Mutating a nanobody against a bacterial SET domain-containing protein

The target, a bacterial SET domain-containing protein: MLKLASKVYLSSSKIPNSGRGVFAKENIKKGEIIEVAPILVLIYKDIVDTKWNLLFEYYFWMDDFIVLALGYGSLYNHSKNPNCKYKINREKKTITFTAIKDIKKDEEIVFNYKGTTNPKTPLWFER

The starting nanobody, numbered sequentially along its chain: DVQLVESGGGLVQPGGSLRLSCAASESDFRFYVLAWYRQGPGEQRELVAVILRSGKAYYADSVKGRFTISRDNAKNMVYLLMSNLRPEDTAVYYCNRGGLGPWGQGTQVTVSS

The predicted pose of the binder on its target:
Amino acid sequence: MLKLASKVYLSSSKIPNSGRGVFAKENIKKGEIIEVAPILVLIYKDIVDTKWNLLFEYYFWMDDFIVLALGYGSLYNHSKNPNCKYKINREKKTITFTAIKDIKKDEEIVFNYKGTTNPKTPLWFER
Amino acid sequence: DVQLVESGGGLVQPGGSLRLSCAASESDFRFYVLAWYRQGPGEQRELVAVILRSGKAYYADSVKGRFTISRDNAKNMVYLLMSNLRPEDTAVYYCNRGGLGPWGQGTQVTVSS
């Protein structure tokens, strides 16, 4: 089931060179689902013969497939110190964003994009 | 923040070979899908090759059979072995973690007789 991101808004990100970010419109509690958004699923053959374009910055680059998230889904920014996690359900074609700590009003909502240098949560090991 | 450094470019004759290398200062490459892009004079940057965390690779049709992408997670390196080079392969080559910024300076490859 989809869930609208009713507790967020877009604004200029405080993260350098990140353009817009997604921010908490009100306090969000740890464990709360922020959004369940639809995704478009692509395969690598769809893009390897293409010119770079802006979509390349918004893709989730997974093993064996690529995701473009709708709603706010591809607009959340990356951080090594995330306050949110995501989970892709390929069968249902959704992405779910969940708070992993309390998020205060006007705080930017950020996740660890995919297995960055953060040793606590290597994304390629996720179930 | 991550700094990517491409190297190994140069001037070669048609039919020649080069091996490009890419290192990162603060990134752990094992967690990323890695890619090589190229940008020719007056052109947009294009995706040339992708290597998945599993080691599976995908190539643009224009380079299939001539280019090989590889990764060495222990050394935190990604490589592009280019063989049977053609004048149309002339470009600045960039590595990246998928399509994410930041970009390095790239390495120039010039194929000229």
């Amino acid at each position: 089931m989809l869930k609208l991101a009713s507790k967020v808004y877009l604004s200029s990100s405080k993260i350098p060179n990140s353009g817009r970010g997604v921010f908490a419109k009100e306090n969000i509690k740890k464990g709360e689902i922020i959004e369940v958004a639809p995704i478009l699923v692509l395969i690598y053959k769809d893009i390897v013969d293409t010119k770079w374009n802006l979509l390349f910055e918004y893709y989730f680059w997974m093993d064996d497939f690529i995701v473009l998230a709708l709603g706010y889904g591809s607009l959340y920014n990356h951080s090594k110190n995330p306050n949110c996690k995501y989970k892709i359900n390929r069968e249902k074609k959704t992405i779910t964003f969940t708070a992993i700590k309390d998020i205060k009003k006007d705080e930017e909502i950020v996740f660890n994009y995919k297995g960055t240098t953060n040793p606590k949560t290597p994304l390629w090991f996720e179930r | 923040d991550v700094q990517l450094v491409e190297s190994g470019g140069g001037l070669v004759q048609p039919g020649g070979s080069l091996r490009l290398s890419c290192a990162a200062s603060e990134s752990d490459f094992r967690f990323y899908v890695l890619a090589w892009y190229r940008q020719g004079p007056g052109e947009q940057r294009e995706l040339v090759a992708v290597i998945l965390r599993s080691g599976k690779a995908y190539y643009a049709d224009s380079v299939k059979g001539r280019f090989t992408i590889s990764r060495d997670n222990a050394k935190n390196m990604v490589y592009l072995l280019m063989s049977n080079l053609r004048p149309e392969d002339t470009a600045v080559y960039y590595c990246n973690r998928g399509g994410l910024g930041p970009w390095g300076q790239g390495t120039q490859v010039t194929v000229s007789s």

All structures and outcomes here are computed predictions, and none has been tested experimentally.

1. The first candidate is p.Leu52Phe + p.Gly98Ala. In the starting nanobody, our baseline, Leu52 of CDR2 rests against the target's Tyr44 and Asp63, while Gly98 of CDR3 grazes target Trp61. The pair is predicted to bind far more weakly. No reliable binding arrangement emerges; both side chains grow, so crowding is plausible at either site.

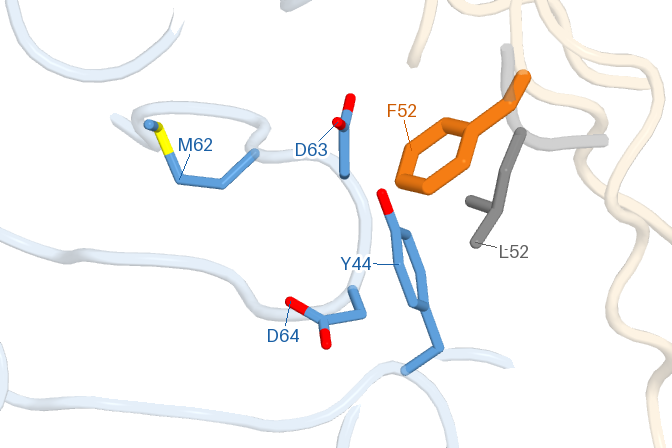
Close-up of p.Leu52Phe with target Tyr44 and Asp63, showing the old side chain in gray, the new in orange and target residues in blue. In every panel, a dashed line is a polar contact in that particular model; the text goes by what most predictions agree on, which may be fewer bonds.

2. Next, p.Leu52Tyr + p.Tyr59Arg changes the same leucine and a CDR2 tyrosine that only brushes target Val48. This is predicted to destabilize the complex severely. The nanobody's placement becomes uncertain, perhaps because an aromatic ring is too large for position 52, though the arginine may contribute.

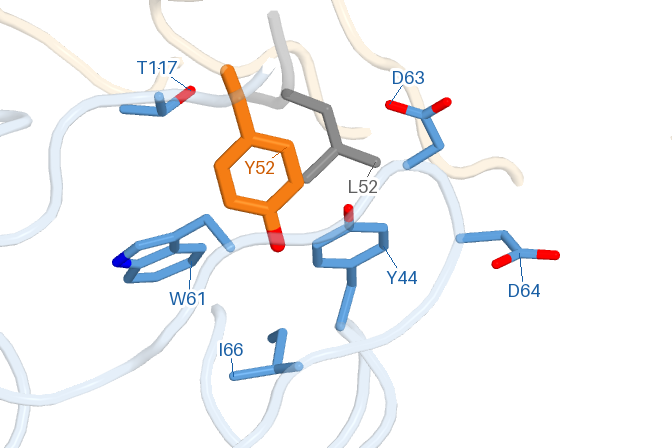
The mutation p.Leu52Tyr with target Tyr44, Trp61 and Asp63.

3. In p.Leu52Tyr + p.Tyr58Ser + p.Gly98Asn, the two positions from candidate 1 change along with CDR2's Tyr58, which lies against target Tyr44. The combination is predicted to be very harmful and yields no trustworthy complex. Serine would give up much of the surface that covers Tyr44, but its effect cannot be separated from the others.

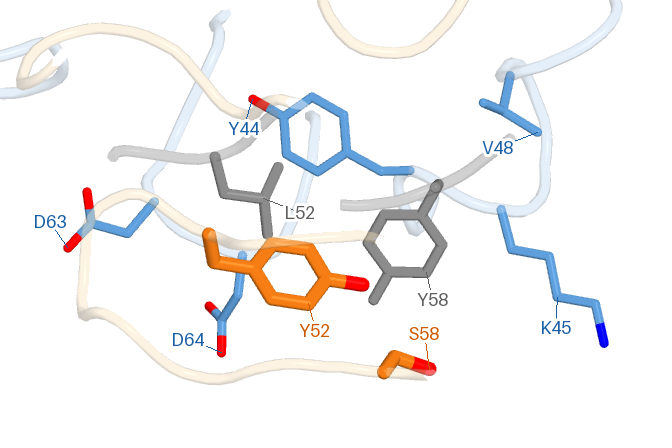
The mutations p.Leu52Tyr + p.Tyr58Ser with target Tyr44, Val48 and Asp63.

4. With p.Phe31Leu + p.Leu52Tyr, the leucine beside target Tyr44 changes together with a CDR1 phenylalanine that lightly touches target Lys114. The candidate is predicted to bind much worse, again without a dependable docking position. An aromatic residue at 52 is the common thread so far, which suggests limited room there.

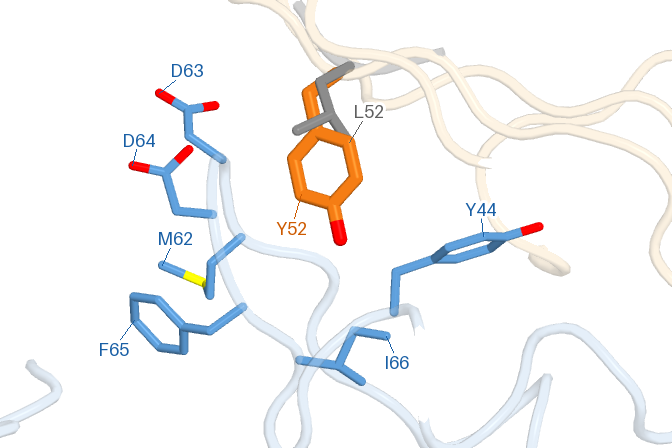
The mutation p.Leu52Tyr with target Tyr44, Met62 and Asp63.

5. A single mutation, p.Gly98Tyr, replaces the glycine at the edge of target Trp61. It is predicted to be highly harmful. The complex can no longer be modelled with confidence, and this time one position is responsible. Glycine may be needed for its small size or for backbone angles that other residues adopt poorly.

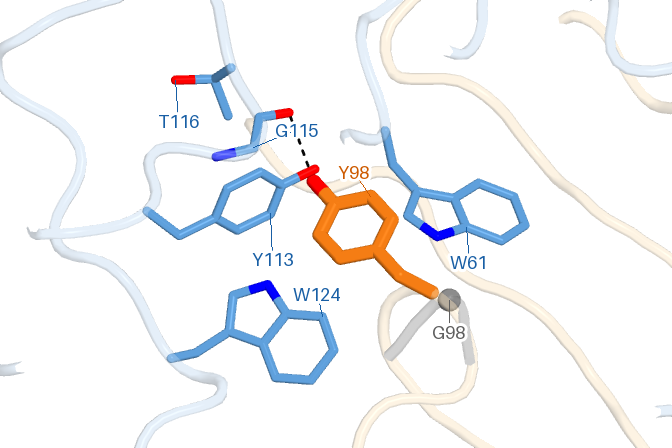
The mutation p.Gly98Tyr with target Trp61 and Tyr113.

6. Now consider p.Glu26Tyr + p.Val33Lys + p.Leu100Phe. In CDR1, Glu26 skims target Lys80 and Val33 nestles against target Tyr44 and Trp61; in CDR3, Leu100 meets target Tyr113. The trio is predicted to destabilize the complex greatly, leaving its geometry unresolved. One suspect is Lys33, since burying a charge costs it favorable interactions with water.

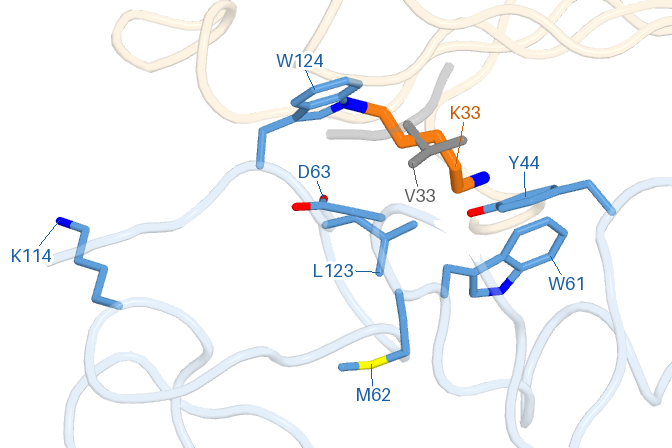
The mutation p.Val33Lys with target Tyr44 and Trp61.

7. The candidate p.Phe31Asn + p.Lys56Arg alters two peripheral residues, Phe31 near target Lys114 and CDR2's Lys56 near target Asp64. It is predicted to bind much more weakly. Yet Asn31 still grazes Lys114, Arg56 forms a salt bridge with Asp64, and CDR3 gains contacts with target Trp61 and Glu57. These contacts do not explain the loss.

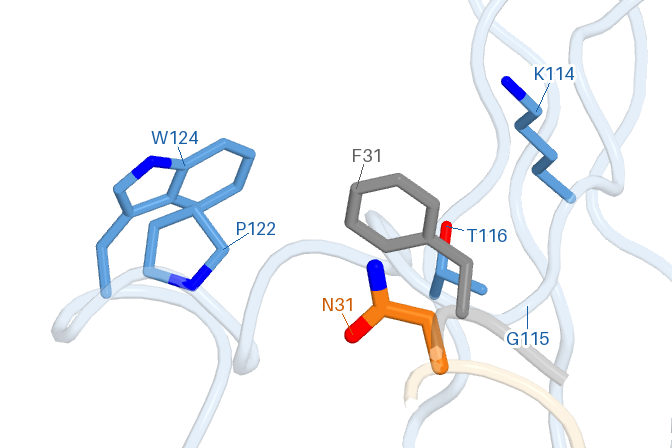
The mutation p.Phe31Asn with target Lys114 and Trp124.

8. Both residues replaced in p.Val50Asn + p.Leu52Lys belong to CDR2 and press on target Tyr44, with Leu52 also reaching Asp63. The pair is predicted to bind far worse, and no convincing arrangement is found. Lysine might seem a match for Asp63, but the mutations probably strip too much hydrophobic cover from the tyrosine ring.

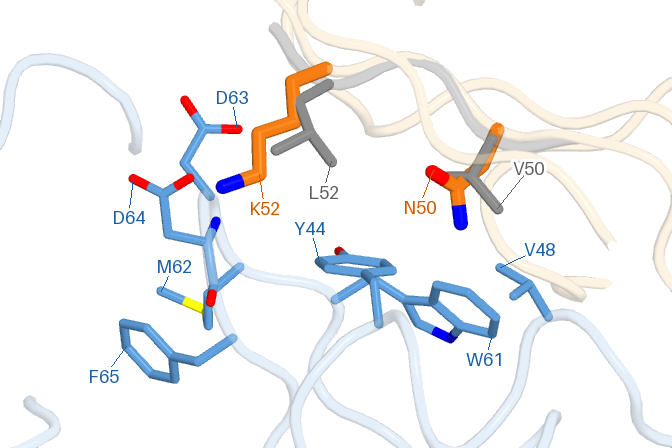
The mutations p.Val50Asn + p.Leu52Lys, overlaid on the baseline's pose, with target Tyr44 and Asp63.

9. In p.Tyr58Ile + p.Gly101Lys, Tyr58 starts against target Tyr44, whereas Gly101 of CDR3 has no consistent partner. This candidate is predicted to bind more tightly and becomes the baseline. Ile58 keeps Tyr44 and adds target Val48. Lys101 lies along target Glu57, forms a salt bridge with it and hydrogen-bonds to the backbone of target Asn17. Wider hydrophobic contact and complementary charge could each help.

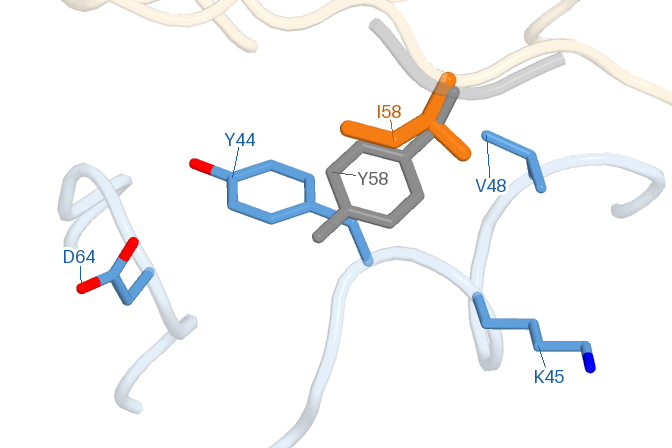
The mutation p.Tyr58Ile with target Tyr44, Lys45 and Val48.

10. Next comes p.Phe31Tyr + p.Arg53Thr + p.Lys101Pro. Phe31 now leans on target Lys114, and Lys101 engages Glu57 and Asn17. Arg53 of CDR2 forms a salt bridge with target Asp63 and a hydrogen bond to the backbone of target Trp61. The set is predicted to be harmful. Tyr31 has no stable partner, Thr53 hydrogen-bonds to Asp63, and Pro101 merely rests on Glu57. Losing the charge pairing at 53 and 101 may outweigh small gains elsewhere.

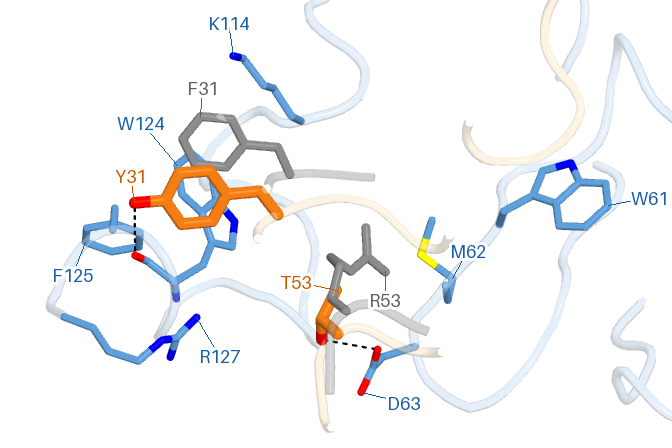
The mutations p.Phe31Tyr + p.Arg53Thr with target Trp61, Asp63 and Lys114.

11. The candidate p.Ser54Glu + p.Gly99Leu changes a CDR2 serine grazing target Asp63 and a CDR3 glycine grazing target Phe56, Glu57 and Trp61. It is predicted to destabilize the complex strongly. Glu54 puts a negative charge beside Asp63. Leu99 contacts target Glu57, Tyr58 and Tyr59, but framework Leu47 loses its backbone hydrogen bond to target Thr50, and framework Ala60 leaves target Asp49. Repulsion and a shifted fit are both plausible causes.

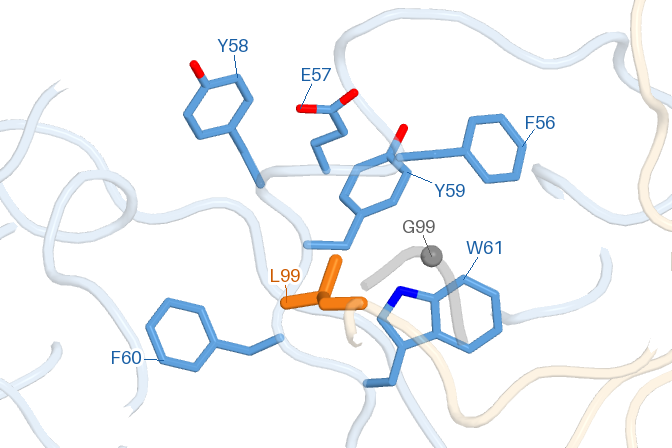
The mutation p.Gly99Leu with target Glu57, Tyr58 and Tyr59.

12. With p.Tyr32Phe + p.Lys101Trp, the residues replaced are CDR1's Tyr32, which sits against target Tyr113, and the lysine paired with target Glu57. The result is predicted to bind much worse. Phe32 contacts target Lys114 instead, and Trp101 finds no lasting partner. The lost lysine interactions probably matter, though the missing hydroxyl at 32 may too.

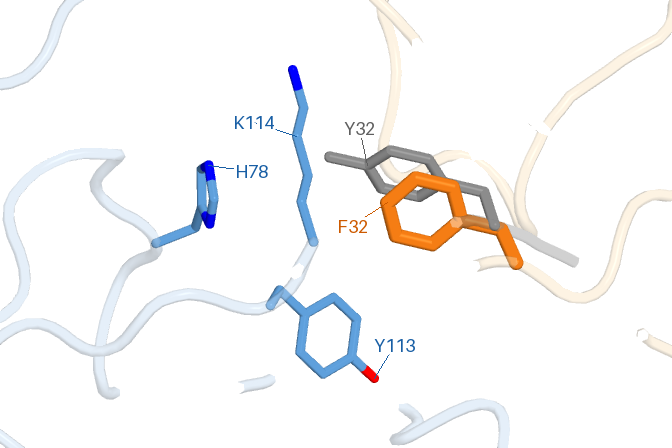
The mutation p.Tyr32Phe with target Tyr113 and Lys114.

13. On its own, p.Gly98Phe revisits the glycine that brushes target Trp61. It is predicted to bind far more weakly. Phe98 does lie against the tryptophan, so an added aromatic contact need not be a gain. As with tyrosine, the likely cost is crowding or a strained loop.

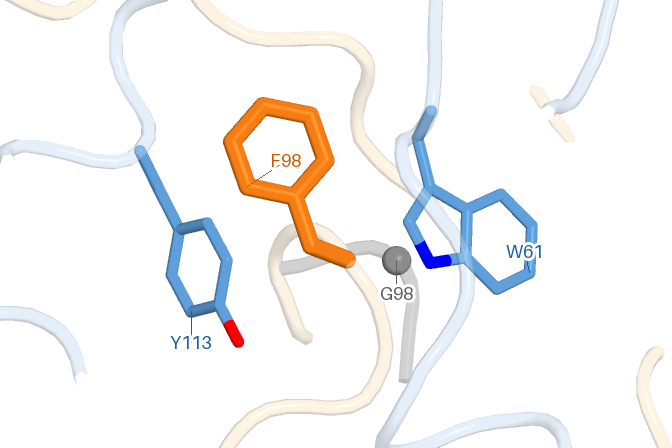
The mutation p.Gly98Phe with target Trp61 and Tyr113.

14. In p.Tyr32His + p.Val50Tyr + p.Leu52Ile, Tyr32 starts against target Tyr113, Val50 against target Tyr44, and Leu52 against Tyr44 and Asp63. Together they are predicted to be very harmful, and the nanobody cannot be placed reliably. A bulky Tyr50 could crowd Tyr44, so this says little about isoleucine at 52.

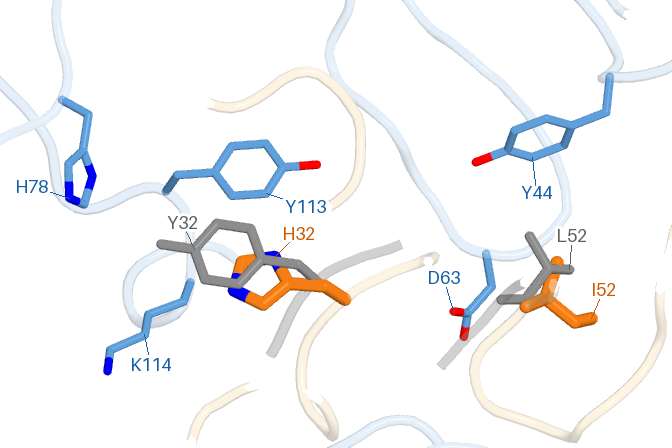
The mutations p.Tyr32His + p.Leu52Ile with target Tyr44, Asp63 and Tyr113.

15. The mutation p.Arg53Tyr tests the arginine that bonds to target Asp63 and the Trp61 backbone. It is predicted to bind worse. Tyr53 still touches Asp63 and keeps a backbone hydrogen bond to it, but the salt bridge and the Trp61 bond vanish, and binder Tyr32 leaves target Tyr113. New polar contacts from binder Asp28 and Ser54 apparently cannot make up for arginine's charged, hydrogen-bonding tip.

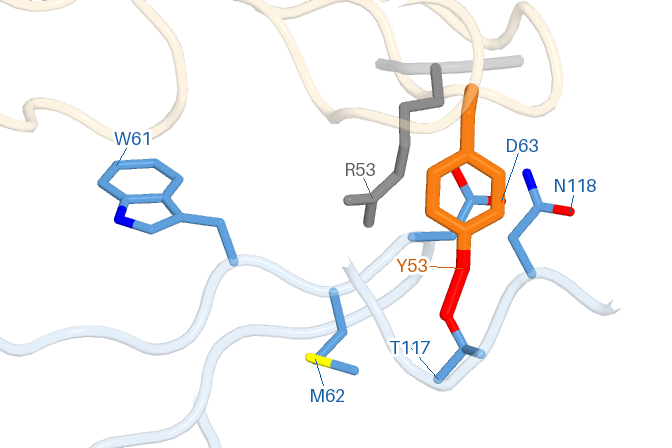
The mutation p.Arg53Tyr with target Trp61, Met62 and Asp63.

16. The candidate p.Phe31Asn + p.Gly99Asn replaces the ring on target Lys114 and the glycine near target Phe56, Glu57 and Trp61. It is predicted to destabilize the complex. Asn31 only skims target Thr117, while Asn99 meets Trp61 and hydrogen-bonds to the target backbone at Phe56 and Tyr59. As in candidate 11, binder Leu47 loses its bond to Thr50, hinting that a side chain at 99 displaces the framework.

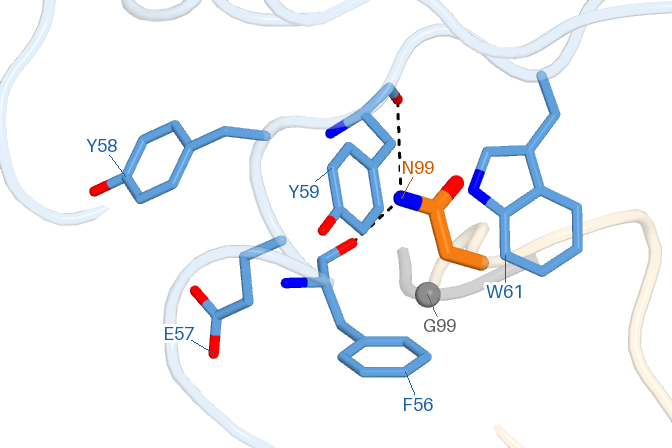
The mutation p.Gly99Asn with target Phe56, Tyr59 and Trp61.

17. With p.Leu52Thr, the leucine against target Tyr44 and Asp63 becomes smaller and more polar. This is predicted to be helpful, and the candidate is the new baseline. Thr52 touches Asp63 but not Tyr44. Binder Ser54 gains a hydrogen bond to Asp63, and framework Asp61 a salt bridge with target Lys45, although Arg53 loosens from Asp63 and framework Glu46 approaches the like-charged target Asp49. A compact residue may let CDR2 settle more comfortably.

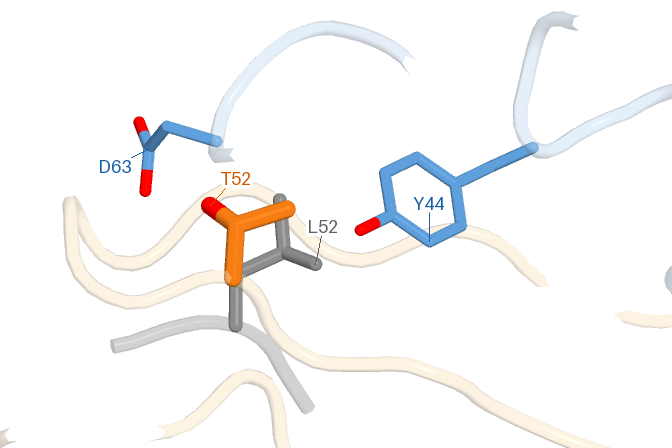
The mutation p.Leu52Thr with target Tyr44 and Asp63.

18. Next is p.Arg53Lys + p.Gly99Leu + p.Leu100Val. In this baseline, Arg53 holds target Asp63 through a backbone hydrogen bond, Gly99 grazes target Trp52, Phe56, Glu57 and Trp61, and Leu100 rests on target Tyr113. The candidate is predicted to bind more weakly. Lys53 keeps the bond and lies against Asp63, but Leu99 makes only glancing contacts, Val100 disengages, and framework Tyr37 leaves Trp52. Bulk at 99 is again a suspect, though not isolated.

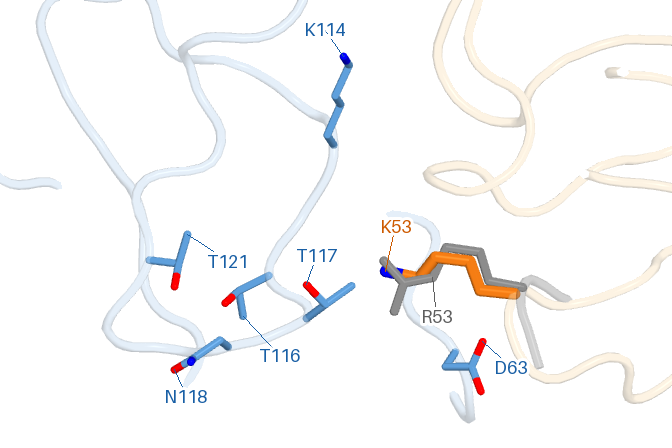
The mutation p.Arg53Lys with target Asp63 and Lys114.

19. In p.Phe31Tyr + p.Thr52Val + p.Leu100Asp, Phe31 starts against target Lys114 and Phe125, Thr52 against target Asp63, and Leu100 against target Tyr113. The combination is predicted to bind better and becomes the baseline. Tyr31 spans target Lys114, Leu123 and Trp124. Val52, shaped like threonine but nonpolar, keeps Asp63 and recovers Tyr44. Binder Arg53 settles back onto Asp63, and Gly99 gains a backbone hydrogen bond to target Trp52. Asp100 sits against the like-charged target Glu57, so the gain may come despite it. No mutation can be credited alone, and Tyr31 also appeared in candidate 10.

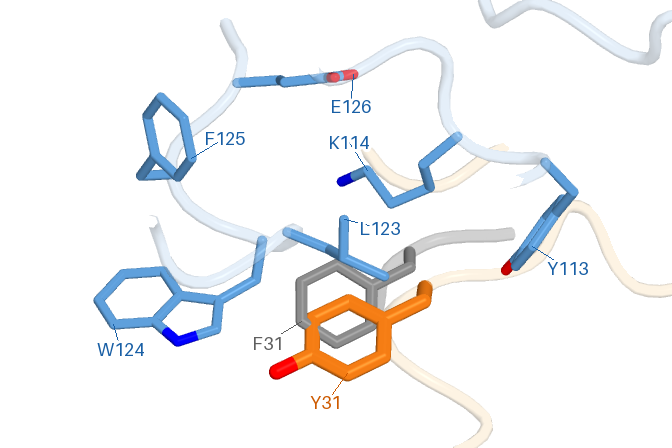
The mutation p.Phe31Tyr with target Lys114, Leu123 and Trp124.

Candidate 19 is the best overall, carrying p.Phe31Tyr + p.Leu52Val + p.Tyr58Ile + p.Leu100Asp + p.Gly101Lys. It is predicted to bind far more tightly than the start, with a confidently modelled interface.

Its sequence: DVQLVESGGGLVQPGGSLRLSCAASESDFRYYVLAWYRQGPGEQRELVAVIVRSGKAIYADSVKGRFTISRDNAKNMVYLLMSNLRPEDTAVYYCNRGGDKPWGQGTQVTVSS

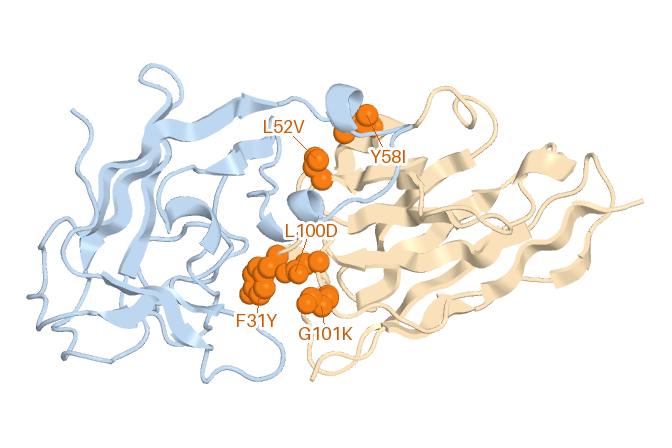
The whole final complex, with the target pale blue, the binder pale orange and side chains that differ from the start as orange spheres.

What the predictions favor for this target is compact hydrophobic cover around its Tyr44, supplied by binder Val33, Val50, Val52 and Ile58. Position 52 does best with a small branched side chain. Target Asp63 suits arginine at binder position 53, while aromatics at 31 and 32 meet the target's Lys114 and Tyr113. Lysine at 101 arrived with a predicted gain and is worth keeping, although its Glu57 salt bridge is not evident in the final model.

The framework also carries much of the modelled interface. Binder Tyr37, Leu47 and Trp103 cover the target patch containing Trp52 and Phe56. Binder Glu43 and Glu46 pair with target Lys51, and binder Asp61 with target Lys45, while the backbones of binder Arg45 and Leu47 hydrogen-bond to the target's loop from Asp49 to Trp52.

The predictions argue most clearly against replacing binder Gly98. On evidence from combined mutations, they also disfavor side chains at 99, aromatics at 52, polar or bulky residues at 33 and 50, and an acid at 54. Contacts gained by such changes do not ensure a better predicted fit.